# Mutating a minibinder against an LptE family protein

The target was an LptE family protein from Bacteria candidate phyla.

Target sequence: MSGMKRRNLVLIILISLLSCCGYSARSLLPSYMKVVRIQFFENRTLQPLLGEMFTDCLKTSFIKERMTITSTGDADLEIEGKVLDYKREPYTYTGEQTITVYRMSLRVSIRVLDLAKNKVFFEREVSDYVDQPAEEDEELWIPKMCQEVADRTVQEIVTHW

Starting binder: MRRLRRIFRGLRRMFEGLHRMRKRLQRQEVILKVAGRLTRRMARRFKRMGRRYRRMERIVLRMMISLRFIMHRLQ

Predicted starting complex, target first:
């Protein structure tokens, strides 16, 4: 079995070259990438500016996945939603007196409309978190949390099919 | 078509596994940092591994997107 390493190496190389069909299929991604119109997210939390920040993070997340963001009428998907809940809770301690890590969580509601079919494609709540060293400023970690949840949101949308 | 759906589910499981591992890595880095045991060399290694996991997550996600479009065409 192991005495045929050259033939196995050739087969592995051929399989690797065939896997580059995903590389050749990159021309398919632009033609099937969805054009997305993102509505401004309503902020239902006491933390200011989360609506604006999450909306921007969501746009960034879609752009990272090679989708197109538009504000005009020609879109495949329309996304709307709300920032429902922001929590910053102690997660670990050094002794009972000193918090060492906060867990920062954001929960959002997302509705995705398939504009071609005029129906809801995806509707659910998405949440995720980041773990913040307590010694660092909350304000520096809010954008990190928002981006994490936005990335999760896009992942949930595109894997829903 | 059934084979493609099975591959899609496998890719989804792989994505979720990568996501969980990245969260564990970030948590471990933070735990070591607050315990005062995180050197600069270790912090760079954690950041590098975090970038690798995020890259792998994106690769798997793009494979899922491509497969989804192929499955849609074949329906």

All structures and binding effects described here were computed, and none was measured.

## K23L/R58K

Predicted binding was sharply reduced by K23L/R58K, so the starting design remained the parent. In the binder's first helix, K23 had formed salt bridges with target D128 and E148 and a hydrogen bond to the Y129 backbone. In its second helix, R58 had paired with target E65. Leucine cannot make lysine's polar contacts, a plausible cost, but the mutant could not be placed reliably and neither mutation was isolated.

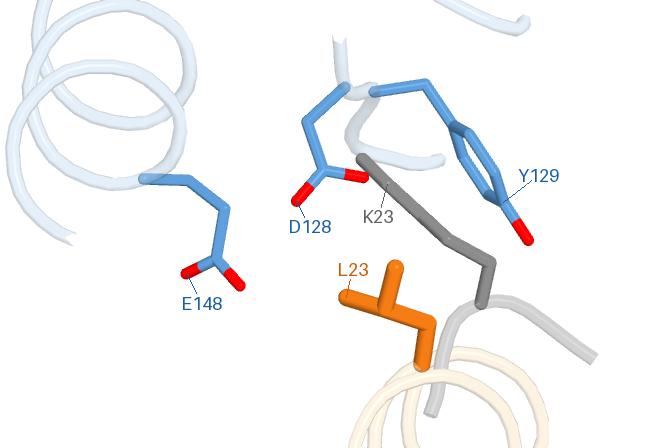
K23L beside target D128, Y129 and E148, with the old side chain gray, the new one orange and target residues blue. Throughout, dashed lines are the polar contacts of just the one model drawn; the text goes by what most predictions agree on, which may be fewer bonds.

## K23R/R27A/L61I/I65G

This mutant showed greatly reduced predicted binding and was dropped. Binder R23 kept the salt bridges, but A27 gave up packing against target Y91, and both I61 and G65 lost target V158. The binder also shifted. Removing side-chain bulk from both helices may have outweighed the preserved charge.

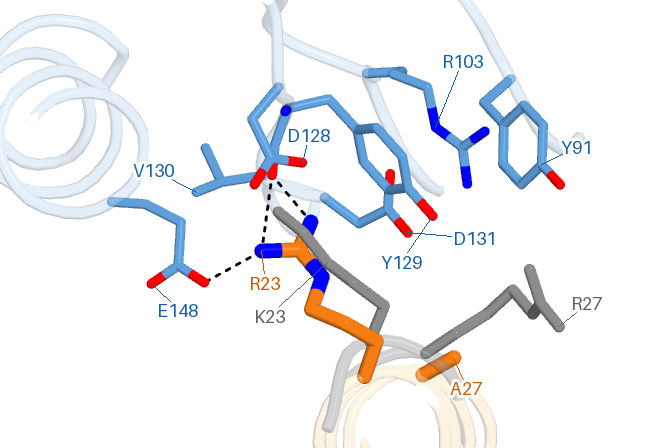
K23R and R27A near target Y91, R103, D128, Y129 and E148.

## E16M/R58N

With E16M/R58N, predicted binding was again heavily reduced, and the parent stayed. Binder E16 had formed a salt bridge with target R152, while R58 had engaged target E65 and the K64 backbone. Neutral replacements cannot supply either charge pair, although no dependable model of the complex emerged to show which mattered.

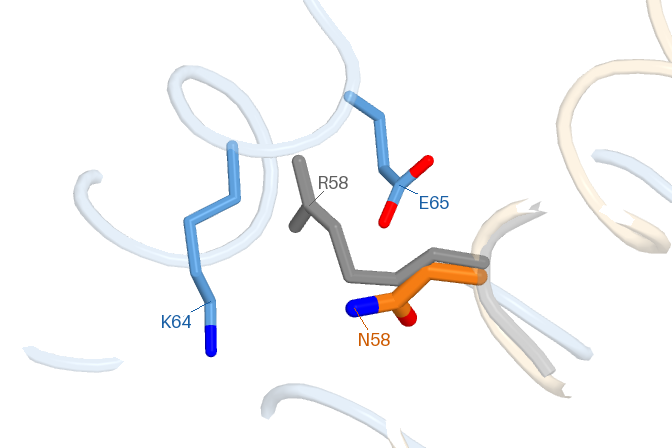
R58N laid onto the parent's pose, beside target K64 and E65.

## F15L

F15L improved predicted binding and became the parent. The phenylalanine on the first helix had rested against target Q155, which the leucine only grazed. Elsewhere, binder H19 gained packing with target R152, M63 with target I15, and I65 with target L28. The smaller side chain may have let both helices settle more closely.

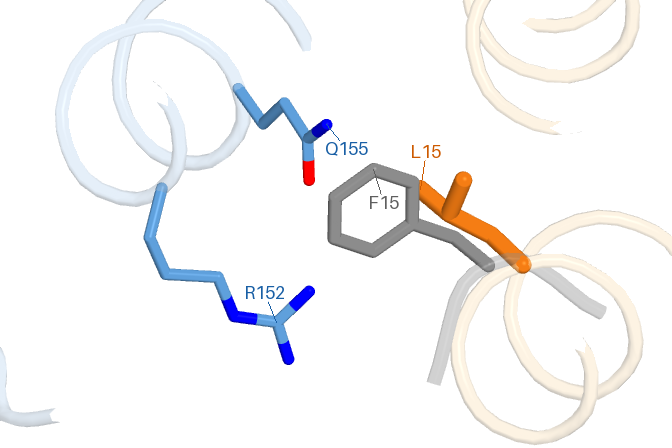
F15L beside target R152 and Q155.

## Q26N/V30I/L61F/S66A

Predicted binding improved with these mutations, and all were carried forward. Binder I30 kept valine's contacts with target V101 and P133 and added D131. F61 spread from target Q155 onto E65, V158 and T159. N26 had no lasting contact, and A66 only brushed the target. Binder R27 also gained a salt bridge with target D131. Fuller packing by the larger hydrophobic side chains was a likely contributor, but the credit could not be divided.

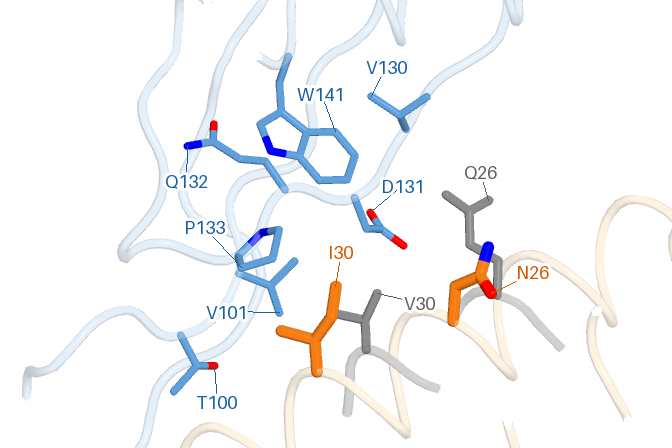
V30I and Q26N near target V101, D131, P133 and W141.

## F61L

Reverting F61 to leucine left predicted binding essentially unchanged, and the parent kept phenylalanine. Binder L61 held target Q155 but lost E65, V158 and T159. The ring's wider reach therefore seemed dispensable in this background.

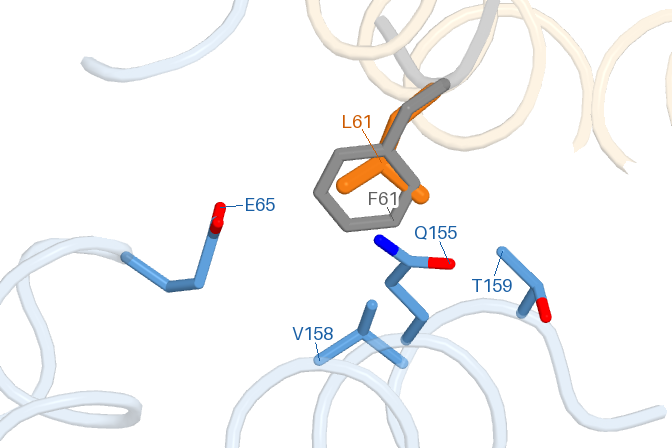
F61L among target E65, Q155, V158 and T159.

## V34S/M64R

V34S/M64R gave improved predicted binding and became the next parent. On the first helix, S34 lay against target T100 as valine had. On the second, R64 replaced methionine's packing on target T159 with a hydrogen bond. Binder H19 also traded its hydrogen bond to target D128 for one to Q155. Polar side chains may suit these threonine neighbors, though neither mutation was tested alone.

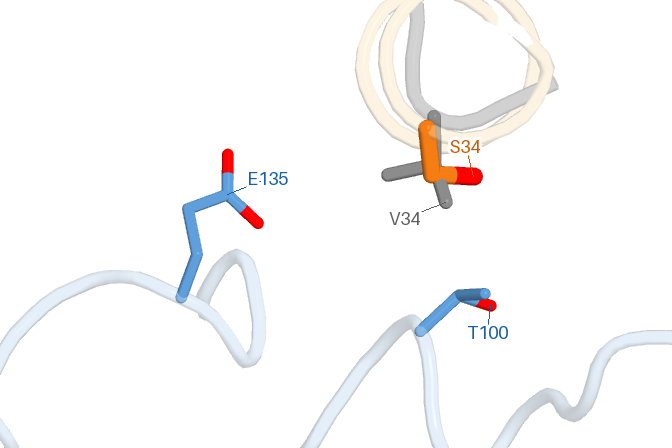
V34S beside target T100 and E135.

## I30V/F61L

Predicted binding was strongly reduced for I30V/F61L, which was discarded. Binder V30 still met target V101 and P133, while L61 lost target E65 and V158, and binder I31 came off target T92. The earlier tolerance of F61L cast suspicion on I30V. However, the parent had since changed, and trimming both helices together could also have been responsible.

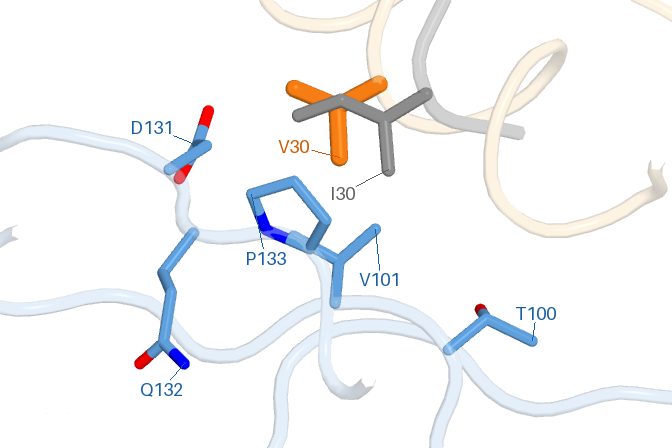
I30V near target T100, V101, D131 and P133.

## R68K

R68K left predicted binding about level and was not adopted. The arginine on the second helix had packed against target W161 and hydrogen-bonded to its backbone. Lysine kept only the packing, suggesting that a long, positive side chain sufficed without that bond.

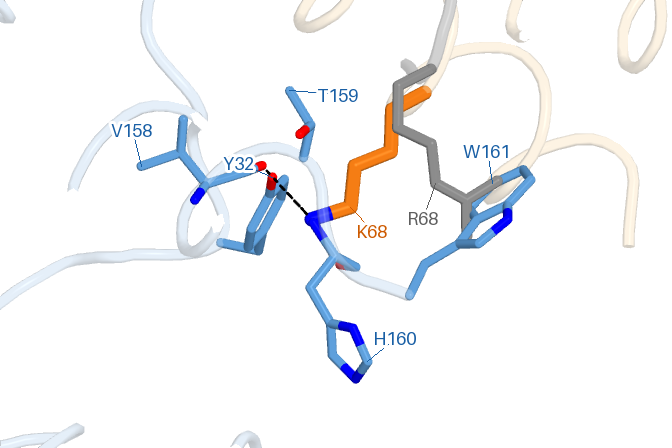
R68K near target V158, T159 and W161.

## I59V

Predicted binding was effectively unchanged by I59V, and the parent was retained. Binder I59, on the second helix, had only skimmed target S19, and valine made no persistent contact. There was apparently little to lose.

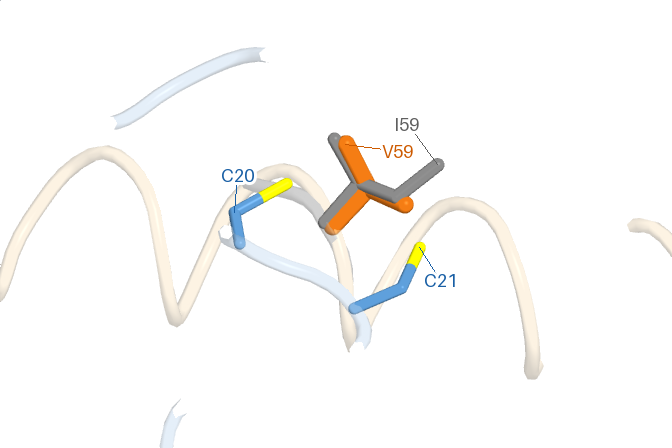
I59V near target C20 and C21.

## I7L/E57N/I59V/L67Y

This combination reduced predicted binding substantially and was set aside. Binder L7, N57 and V59 made only glancing contacts, and Y67 packed against target I12 where leucine had brushed I15. Binder I65 lost target V158, and H19 switched from target Q155 back to D128. Gaining contacts at the edge may have disturbed more useful ones, with no single mutation clearly responsible.

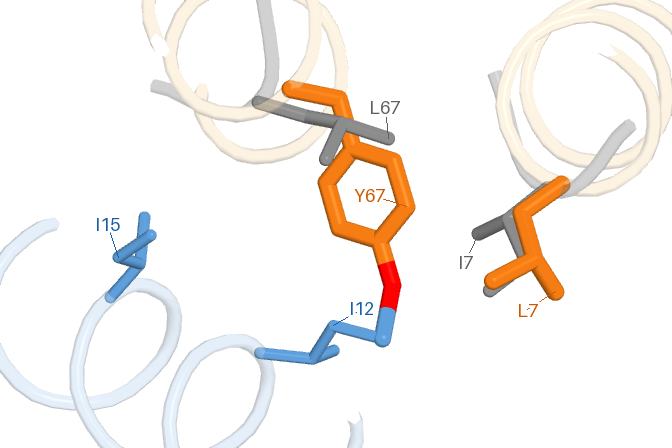
L67Y and I7L beside target I12 and I15.

## R62Y

R62Y alone greatly reduced predicted binding, so arginine stayed. On the second helix, R62 had packed against target S19, bonded to it through its own backbone, and hydrogen-bonded to the target Y23 backbone. Tyrosine instead packed on target A25 and bonded to E65. The binder moved, and its H19 lost target Q155. The rigid ring probably could not reproduce arginine's fit along this stretch.

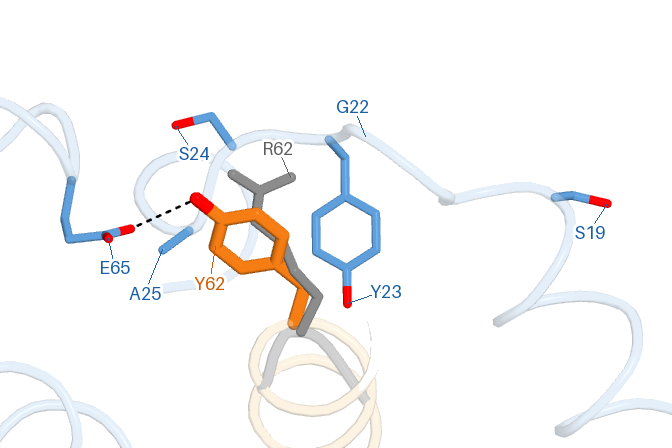
R62Y among target S19, Y23, A25 and E65.

## L15F/I30V/S34A/A66S

Predicted binding was much reduced in this mutant, and the parent held. Binder F15 again packed on target Q155, while H19 lost its hydrogen bond there, possibly through crowding. V30 and A34 kept their positions' packing partners, but the more polar S66 loosened from target I15. The result agreed with the earlier preference for L15 without isolating it.

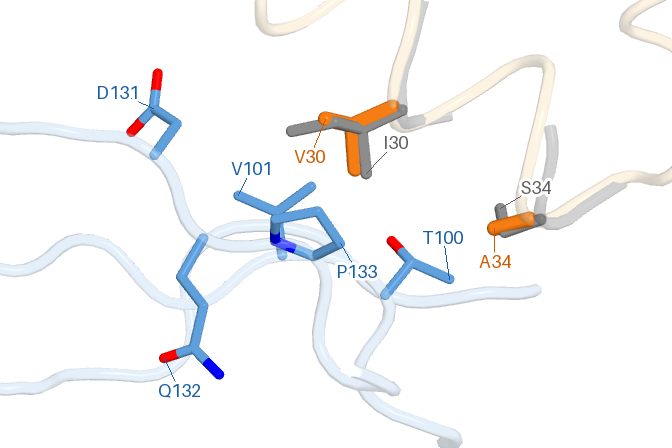
I30V and S34A near target T100, V101 and P133.

## R3L

R3L caused a large reduction in predicted binding and was rejected. Near the binder's N-terminus, R3 had no stable target contact, and leucine merely grazed target V10. Yet the binder shifted, its S34 left target T100, and its H19 exchanged target Q155 for D128. The local contacts did not explain so large an effect.

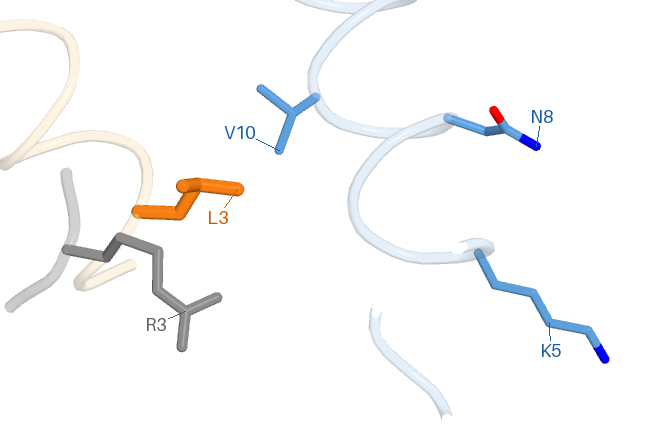
R3L near target K5, N8 and V10.

## R68W

With R68W, predicted binding was reduced, and the mutation was not kept. The binder's tryptophan packed against target P30 and W161 but lacked the backbone hydrogen bond. Lysine had lost that bond without penalty, so the ring's bulk or missing charge was the likelier cause.

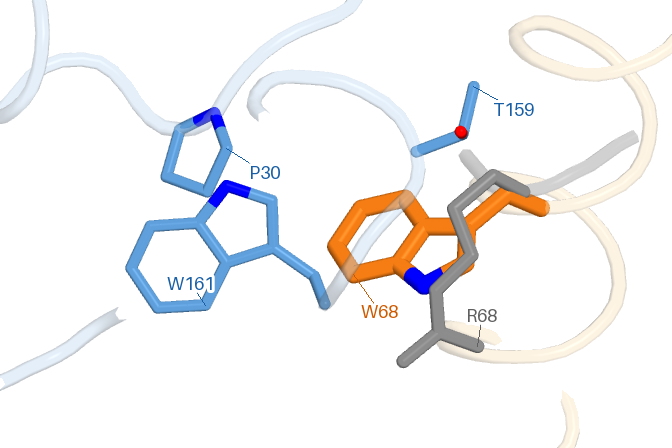
R68W beside target P30, T159 and W161.

## K23V/K33T/E57D/R68A

These mutations left predicted binding severely reduced and were not carried forward. Binder V23 still packed on target Y129 but lost its backbone hydrogen bond and the salt bridges to D128 and E148. A68 kept only packing with target W161, while T33 and D57 had little or no contact. Binder H19 again lost target Q155. Removing lysine from its acidic partners was a plausible cause, though not an isolated one.

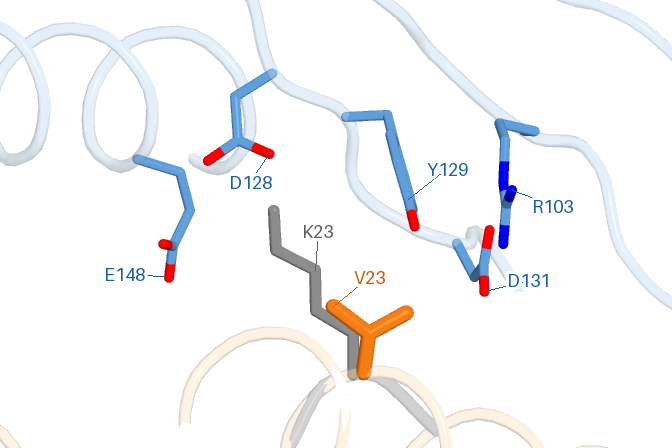
K23V beside target D128, Y129 and E148.

## The final design

The best design was the parent established by V34S/M64R. It carried F15L/Q26N/V30I/V34S/L61F/M64R/S66A, with a confidently modelled interface and predicted binding greatly improved over the start.

Final binder: MRRLRRIFRGLRRMLEGLHRMRKRLNRQEIILKSAGRLTRRMARRFKRMGRRYRRMERIVFRMRIALRFIMHRLQ

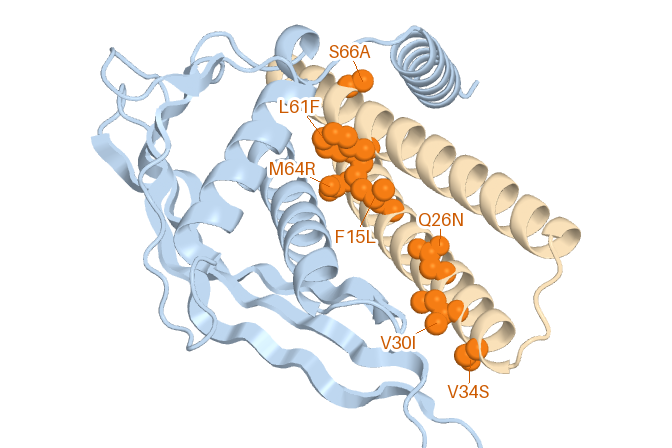
The final complex, with the target pale blue, the binder pale orange and side chains that differ from the start as orange spheres.

## What the predictions favor

On the binder's first helix, the predictions favor positive side chains facing the target's acids: K23 between D128 and E148, R22 at E148, R27 at D131 and R12 at E156. They favor leucine over phenylalanine at binder position 15, and H19 bonding to target Q155, a contact lost in several mutants with reduced predicted binding. Binder I30 supplies hydrophobic cover for target V101 and P133, although its advantage over valine was never tested alone.

On the second helix, the predictions favor R62 along target S19 and Y23, and arginine or lysine at binder position 68 against target W161. The best design also placed R64 in a hydrogen bond with target T159. Its hydrophobic F61, I65, A66, F69 and I70 together covered target I15, A25, L28 and V158.

The predictions argue against tyrosine at binder position 62, tryptophan at 68 and leucine at 3. With less certainty, since these came in combination, they discourage uncharged residues at 23, replacing R58, and shrinking hydrophobic side chains on both helices at once.